The target is an Fe2OG dioxygenase domain-containing protein from the Burkholderia cepacia complex. The site of interest combines a strand near its N-terminus, neighbouring strands, and a short helix with the loop that follows it.

Target sequence: MFKRCFARASHVLAETELSRLKEGILNSEYLGPSPLGKEFVNSKGFSIVFRREWIDMVEHRFPYLRPFLDCALFEACNAFYINPLILEGSSRVDPHIDCRLIGNGNVRLIPNLVSILYVDVPRDAVGGSLVLNVGSESEIVVQPERNEIIHFLGNLVHTVTELRTSCMRMSVVCEQYNLADDSLADFPAFSVLTDCRTTPRVAVAT

The starting design, an 80-residue minibinder: MKIYKDISDEEFLEKLKQILEKYGDSGDKDQAEFIYDFFKTALKNDIKEVEFELKTKSDKFKEELEELLKSRFKLKVKFE

A model of the two together, with the target as the first chain:
Amino acid sequence: MFKRCFARASHVLAETELSRLKEGILNSEYLGPSPLGKEFVNSKGFSIVFRREWIDMVEHRFPYLRPFLDCALFEACNAFYINPLILEGSSRVDPHIDCRLIGNGNVRLIPNLVSILYVDVPRDAVGGSLVLNVGSESEIVVQPERNEIIHFLGNLVHTVTELRTSCMRMSVVCEQYNLADDSLADFPAFSVLTDCRTTPRVAVAT
Amino acid sequence: MKIYKDISDEEFLEKLKQILEKYGDSGDKDQAEFIYDFFKTALKNDIKEVEFELKTKSDKFKEELEELLKSRFKLKVKFE
């Protein structure tokens, strides 16, 4: 009966919350060339990786994320990979499944779901569509809209088509996991990933 | 057909669970959990407008799900 699912909600944050989120990301000391894989072409960002029990630390260190965490995180999930992502100029994200984390036995972890909040979408943007279930006859093409959240099953192959803009597009991508106890024990308690050589990586010891 | 008036969040979620169990494919529990958790999250955050896309051939499932969801949300739903 259920073949696949995606869900979207509009107007998810108050305008002041969305503005603070955008300003917080733009002014972050961790913002730099994307630490993501080769599929992410011409992007900037950073990543915050944490177990649910450390959410208070994330909110303390990144207070501008609190409204996003409140609206986006699923209660069934216990581990998260949050990626503020900026796409500029001619950028794209090649077809992939999100699986940057390594579990037990060197097996890549596939998130239970992926959530994307579109923080800022420039009016001059051409392309930059999210395509879900790439290469199937039931592809879903999603046009990004400012202050909209998209949730989709983590096992869907997806891409971002080439974006052309004189401005920037900002999103917050969140991979959400429901890990068994032994995999959760190996998941970072709280870590910030950045490729900024002048800014030290910030982590809290477990 | 049921008409839902002034139901609590707990009542909404219980009825949503019942509908998903009644029409759910036993081999596709991840999708049913996704739908349940999505609307639980939307209720928690007082989200009023939602859109989701679902493939189903069951007219009864479409009707029952939409009737429940419309009690709490302004919907844009696509069925295939």

All structures and binding effects described here come from a predictive model, and none is measured in a laboratory. A script picks the mutations, always in the binder, and each mutant is compared with the template, the best design so far.

## Mutant 1

Q: What does Leu20Phe + Asp30Asn + Phe38Met do to the starting design?

A: The predicted effect is strongly negative, and the mutant has no reliable placement on the target. In the template, Phe38 on the binder's second helix rests against the target's Ala7, Phe74 and His151, while Leu20 and Asp30 only graze the surface. Trading that flat ring for a flexible chain is a plausible cause, though the mutations cannot be separated.

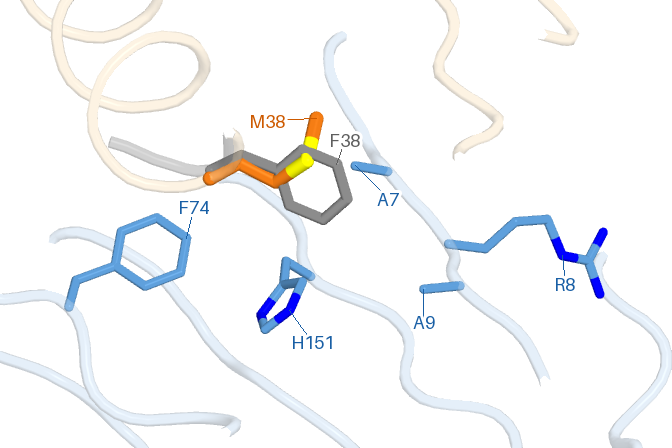
Phe38Met near the target's Ala7, Phe74 and His151, with the old side chain gray, the new one orange and target residues blue. Dashes in these pictures mark polar contacts in a single prediction; the text goes by what most predictions agree on, which may be fewer bonds.

## Mutant 2

Q: How does Ile35Val + Asn45Phe fare?

A: Its predicted effect is negative, with no dependable binding mode. The binder's Ile35 lies against the target's Phe2 and Cys5, and Asn45 hydrogen-bonds to the backbone of the target's Asp70. Valine has less reach and phenylalanine cannot make that bond, so either change could be responsible.

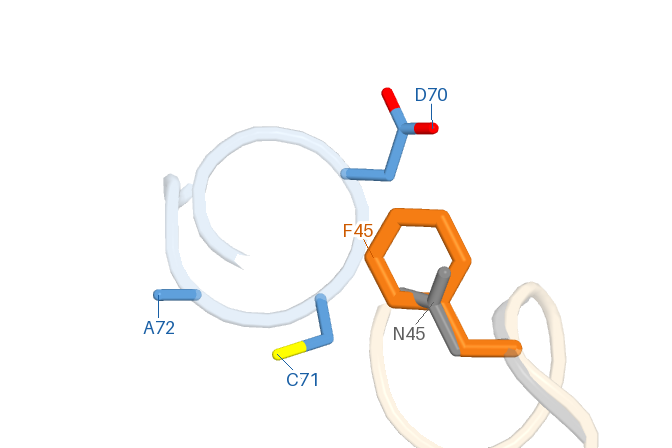
Asn45Phe, laid onto the template's pose, beside the target's Asp70, Cys71 and Ala72.

## Mutant 3

Q: What happens with Phe61Asp, in the binder's third helix?

A: The predicted effect is neutral, so the template stays. Phe61 touches the target's Met1 and Phe2, whereas aspartate finds no lasting partner. Elsewhere, the binder's Gln31 reaches the target's Lys3, and its Lys44 forms a salt bridge with the target's Glu75. The ring's contact seems dispensable, or else these gains offset its loss.

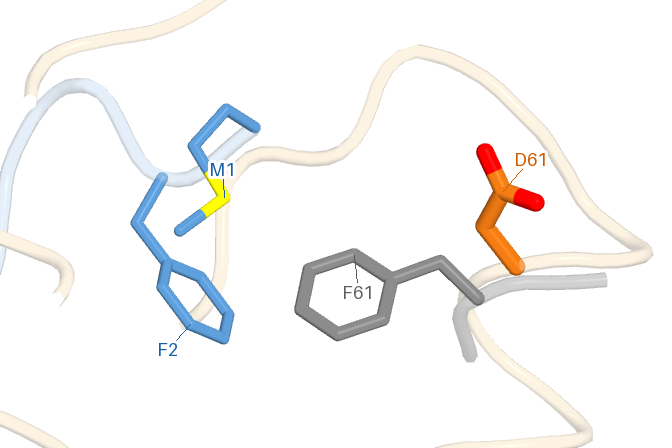
Phe61Asp with the target's Met1 and Phe2.

## Mutant 4

Q: What about Tyr23Lys + Phe34Asp + Thr41Ile?

A: This has a large negative predicted effect, and the model cannot place the binder with confidence. The template's Phe34 nestles among the target's Cys5, Ala7, Leu113, His151, Phe152 and Leu153, while Tyr23 and Thr41 make only glancing contact. Burying a charge in that mostly nonpolar patch should be costly, which makes Phe34Asp the leading suspect.

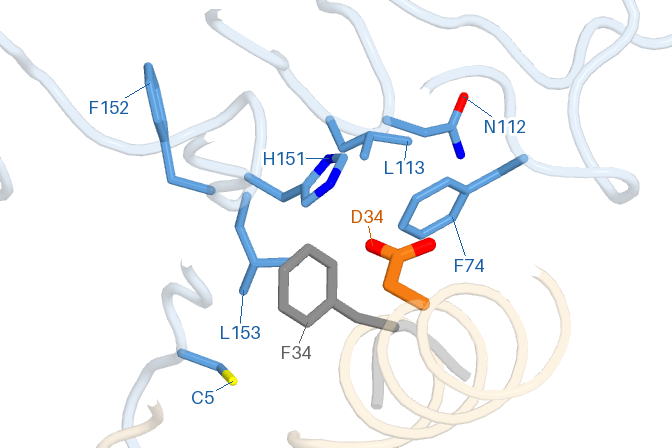
Phe34Asp, laid onto the template's pose, near the target's Cys5, Leu113, His151, Phe152 and Leu153.

## Mutant 5

Q: Where does Tyr23Phe + Asp37Val lead?

A: To a negative predicted effect and an uncertain pose. The binder's Tyr23 only brushes the target's Met1, but Asp37 leans on the target's Phe74. Valine might seem a good partner for an aromatic ring, yet it gives up polar bonding and suits a helix poorly, either of which may matter.

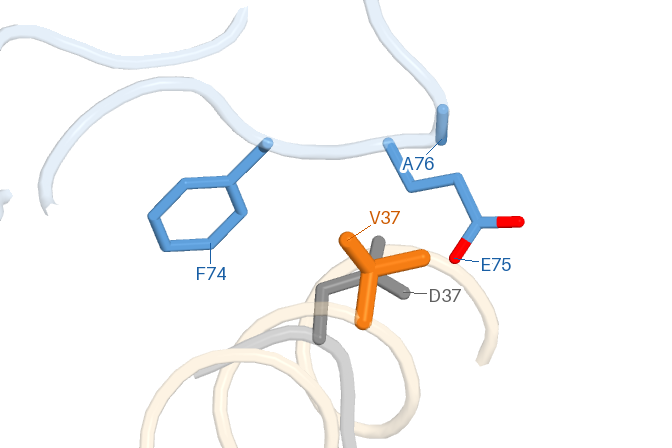
Asp37Val beside the target's Phe74, Glu75 and Ala76.

## Mutant 6

Q: And Tyr23Phe + Glu49Lys + Lys55Leu?

A: The predicted effect is essentially nil, and the template is unchanged. On the binder's first strand, position 49 stays peripheral despite its reversed charge. Lys55 rests on the target's Lys3, while leucine only skims Met1, Phe2 and Arg4. The binder's Phe23 has no stable contact, and its Phe38 loses the target's Phe74. Since Tyr23Phe is tolerated here, Asp37Val looks the likelier problem in mutant 5.

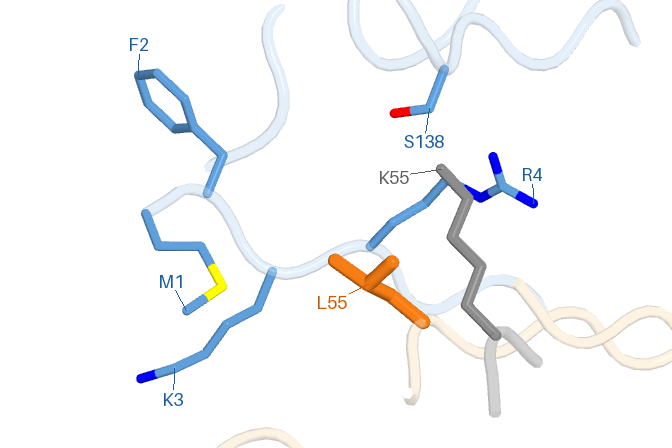
Lys55Leu near the target's Met1, Phe2, Lys3 and Arg4.

## Mutant 7

Q: What comes of Tyr23Trp + Phe34Trp?

A: The predicted effect is negative. The binder's Trp34 touches the target's Asn155 instead of the patch around Leu113 and Phe152, which suggests the larger ring does not fit where phenylalanine does. Trp23 makes no consistent contact, and a new one between the binder's Asp28 and the target's Met1 does not make up the difference.

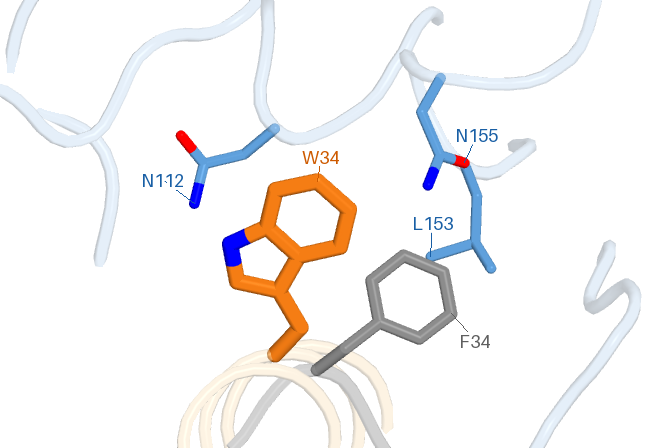
Phe34Trp, with the old binder laid onto the new pose, near the target's Asn112, Leu153 and Asn155.

## Mutant 8

Q: How does Asp25Asn + Lys55Met compare?

A: Its predicted effect is positive, and it becomes the template. Where Lys55 simply touches the target's Lys3, Met55 forms a backbone hydrogen bond with it and lies against Arg4. The binder's Asp28 also takes over from Gln31 in bonding to the backbone of the target's Phe2. Loop position 25 remains marginal.

Removing a positive charge beside the target's Lys3 and Arg4 may help, but leucine does that too, without a gain in mutant 6. Methionine's flexibility or the accompanying Asp25Asn may be the difference.

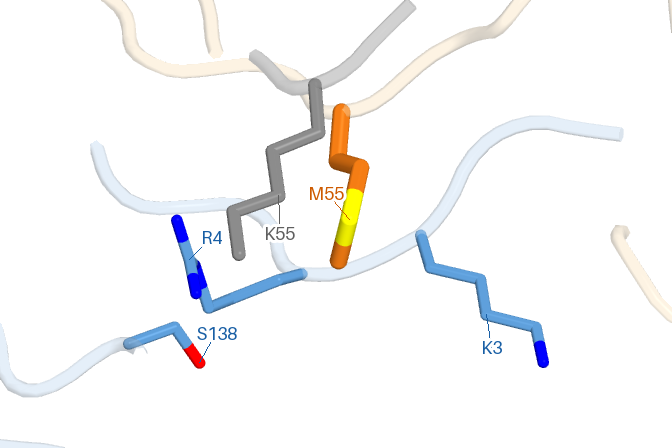
Lys55Met with the target's Lys3, Arg4 and Ser138.

## Mutant 9

Q: What does Gln31Glu + Phe34Arg + Val50Glu do?

A: The predicted effect is heavily negative, and no trustworthy complex emerges. The binder's Gln31 lies against the target's Phe2, Lys3, Cys5 and Leu153, Phe34 fills its nonpolar patch, and Val50 grazes the target's Arg8. Every replacement adds a charge, and those at 31 and 34 would probably lose contact with water without adequate compensation.

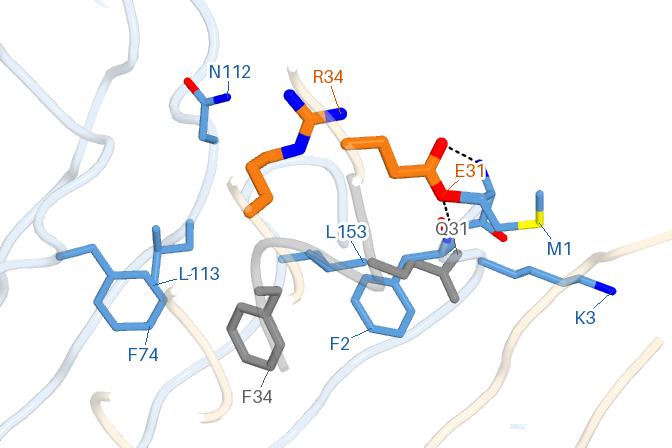
Phe34Arg and Gln31Glu near the target's Phe2, Lys3, Phe74, Leu113 and Leu153.

## Mutant 10

Q: What is the result of Phe38His alone?

A: A large negative predicted effect, with no convincing pose. In this template, Phe38 covers the target's Ala7, Ala9 and His151. Histidine is also a flat ring, but smaller and more polar, and alanines offer its nitrogens no side-chain partner. This lone mutation suggests that the spot needs a sizeable, nonpolar ring.

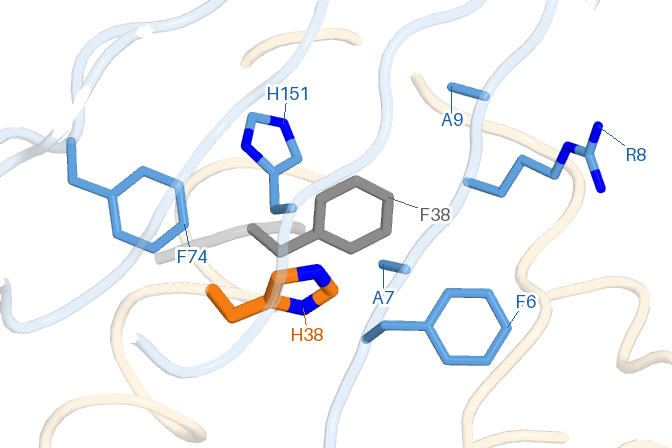
Phe38His near the target's Ala7, Ala9, Phe74 and His151.

## Mutant 11

Q: How about Phe34Arg + Phe61Val?

A: Here the predicted effect is sharply negative, and the binder's position is unresolved. The template's Phe61 touches the target's Phe2, but mutant 3 loses that ring at no evident cost. Suspicion therefore falls on arginine at 34, a long, charged side chain facing the target's Leu113, Phe152 and Leu153.

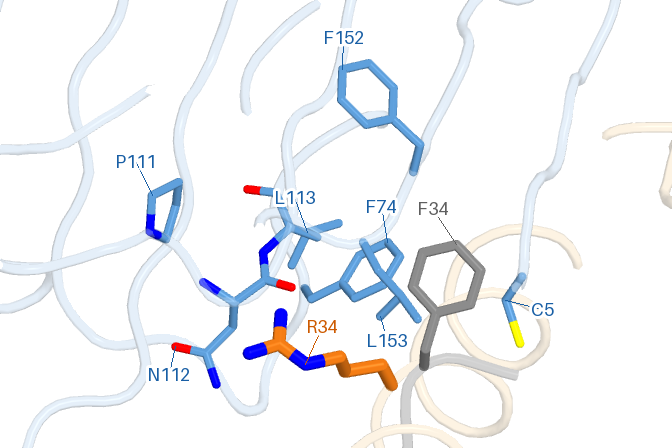
Phe34Arg, laid onto the template's pose, near the target's Cys5, Phe74, Leu113, Phe152 and Leu153.

## Mutant 12

Q: What follows from Asp28Trp + Phe34Met + Phe38Tyr?

A: The predicted effect is strongly negative, leaving no credible docking arrangement. Tryptophan replaces the binder side chain that hydrogen-bonds to the backbone of the target's Phe2, methionine removes the ring at 34, and tyrosine adds a hydroxyl near the target's Ala7 and His151. The last two are usually mild substitutions, so the fit may be exacting, but Asp28Trp could also be at fault.

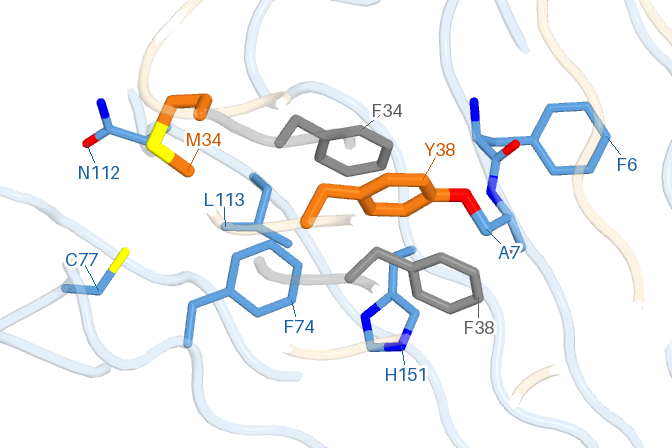
Phe34Met and Phe38Tyr near the target's Ala7, Phe74, Leu113 and His151.

## Mutant 13

Q: Does Gln31Met + Asn45Met + Glu49Asp shift the prediction?

A: Yes, the predicted effect is negative. The binder's Met31 keeps the target's Phe2, Cys5 and Leu153 but loses Lys3. Met45 still touches the target's Cys71, without asparagine's hydrogen bond to Asp70, and position 49 stays peripheral. The binder's Met55 also loses its backbone bond to Lys3. These losses may outweigh a new bond from the binder's Asp37 to the backbone of the target's Ala76.

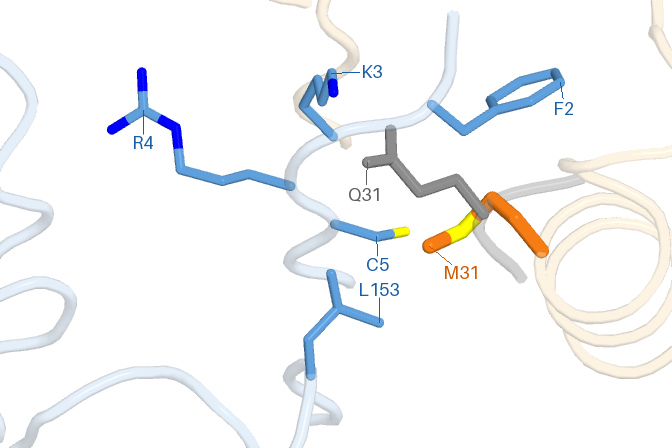
Gln31Met with the target's Phe2, Lys3, Cys5 and Leu153.

## Mutant 14

Q: What does Thr41Ile + Glu49Asp + Glu80Ile bring?

A: A positive predicted effect, and all three mutations carry forward. Thr41 only skims the target, whereas the larger, nonpolar Ile41 settles against its Cys71 and Phe74. Asp49 makes a backbone hydrogen bond with the target's Ser10, extending the pairing between strands, and the binder's Asp37 bonds to the backbone of the target's Ala76. Ile80 gives up a salt bridge to the target's Arg4.

Thr41Ile and Glu49Asp each appear in an earlier unsuccessful mutant, a reminder that a combination's result does not judge each member.

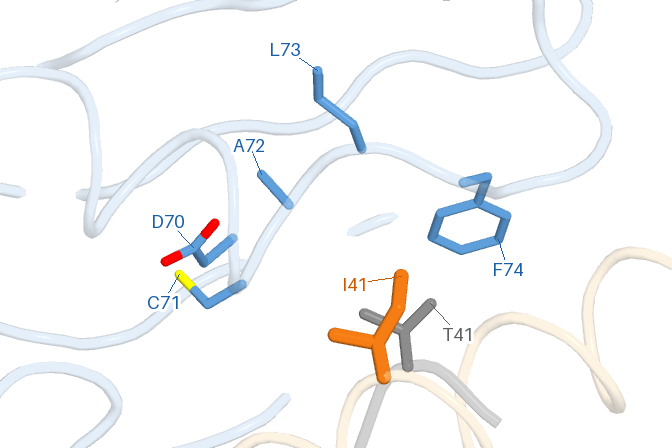
Thr41Ile beside the target's Cys71, Leu73 and Phe74.

## Mutant 15

Q: What happens with Asn45Gln + Glu53Ile?

A: The predicted effect is positive, giving a new template. Ile53 loses glutamate's salt bridge to the target's Arg4 but keeps the backbone bond to Phe6 and the contacts with Phe6 and Ile140. Isoleucine favors strands and plausibly suits those nonpolar neighbours better. Gln45 rests on the target's Asp70 and Cys71 without the old hydrogen bond, so that bond seems inessential, and its loss alone is unlikely to explain mutants 2 and 13.

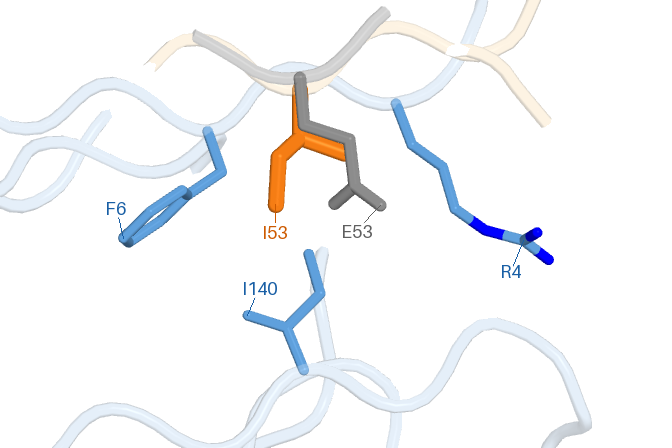
Glu53Ile with the target's Arg4, Phe6 and Ile140.

## Mutant 16

Q: What about Ser8Thr, in a loop of the binder?

A: Its predicted effect is negative. Neither serine nor threonine has a persistent contact with the target, so the interface contacts do not explain this result.

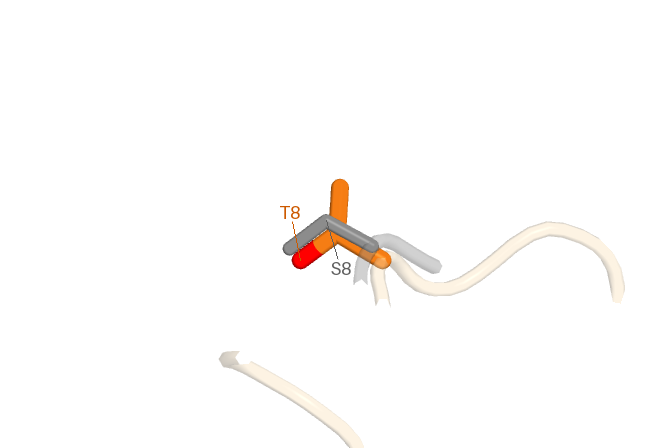
Ser8Thr, with no target residue close enough to draw.

## Mutant 17

Q: How does Asp49Asn + Phe52Gln turn out?

A: The predicted effect comes out negative. Asn49 keeps the backbone bond to the target's Ser10 but no longer packs against it. Phe52 sits on the target's Ala7, which glutamine only brushes. The binder's Asp28 and Asp37 also lose hydrogen bonds to the target's Phe2 and Glu75 backbones. A polar residue at 52 may unsettle the surrounding packing, though Asp49Asn could contribute.

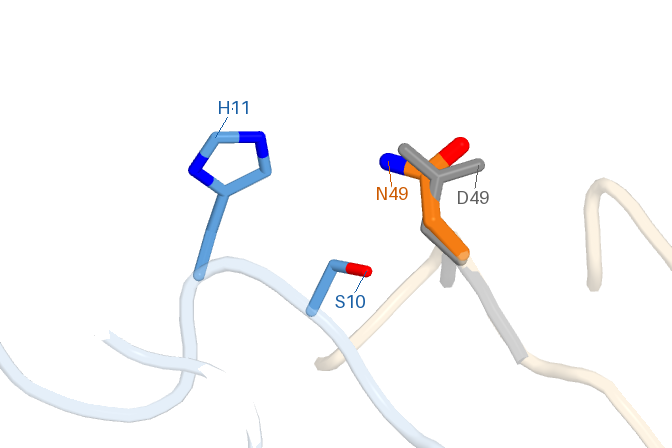
Asp49Asn with the target's Ser10 and His11.

## Mutant 18

Q: What does Phe52Leu do on its own?

A: The predicted effect is positive, and the mutation is kept. Leucine only lightly touches the target's Cys5, Phe6 and Ala7, in place of the ring's firmer contact with Ala7. The binder's Ile80 gains the target's Arg4, while its Leu20, Asp28 and Gln31 lose contacts with the target's Phe2. These changes do not readily explain the gain; perhaps a smaller side chain that is still nonpolar lets the strand sit better.

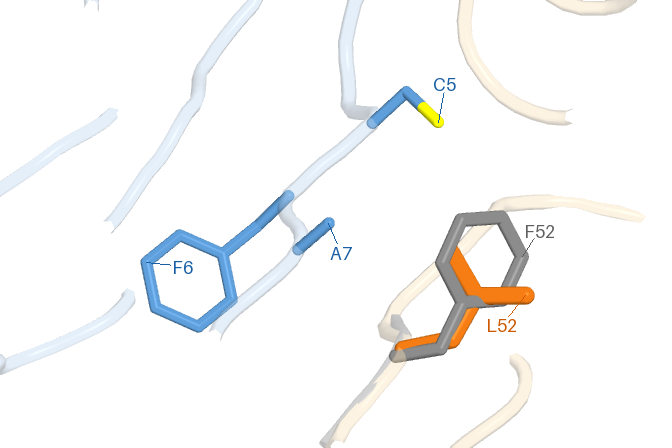
Phe52Leu near the target's Cys5, Phe6 and Ala7.

## The resulting design

Mutant 18 is the best design overall, carrying Asp25Asn + Thr41Ile + Asn45Gln + Glu49Asp + Phe52Leu + Glu53Ile + Lys55Met + Glu80Ile. Its predicted advantage over the start is large, and its interface is modelled with confidence.

Final sequence: MKIYKDISDEEFLEKLKQILEKYGNSGDKDQAEFIYDFFKIALKQDIKDVELILMTKSDKFKEELEELLKSRFKLKVKFI

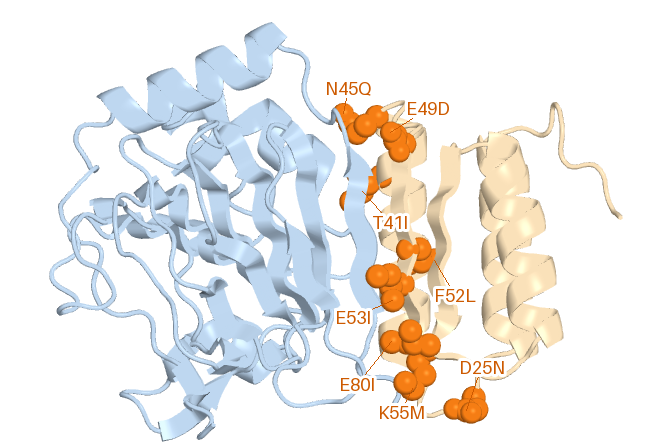
The final complex, target pale blue and binder pale orange, with side chains that differ from the start as orange spheres.

## What this target wants

The predictions favor a helix and a strand working together. On the binder's helix, Phe34 fills the patch around the target's Cys5, Leu113, Phe152 and Leu153, and Phe38 covers Ala7, Ala9 and His151. Every mutant altering either ring fares worse, although only Phe38His is tested alone. The best design surrounds them with nonpolar Ile41 against the target's Cys71 and Phe74, polar Gln31 and Gln45, Asp37 bonding to the target's Ala76 backbone, and Lys40 pairing with its Glu75.

On the strand, the predictions favor backbone pairing of the binder's Asp49, Glu51 and Ile53 with the target's Ser10, Arg8 and Phe6, respectively. Glu51 adds a salt bridge to Arg8. The preferred side chains further along are nonpolar: leucine at 52, isoleucine at 53 against the target's Phe6 and Ile140, and methionine at 55 against its Arg4. Salt bridges to Arg4 and several contacts with the target's Phe2 appear expendable.

Above all, the predictions advise against charge or extra bulk at binder position 34 and a polar ring at 38, and more tentatively against valine at 37, nonpolar residues at 45 and glutamine at 52.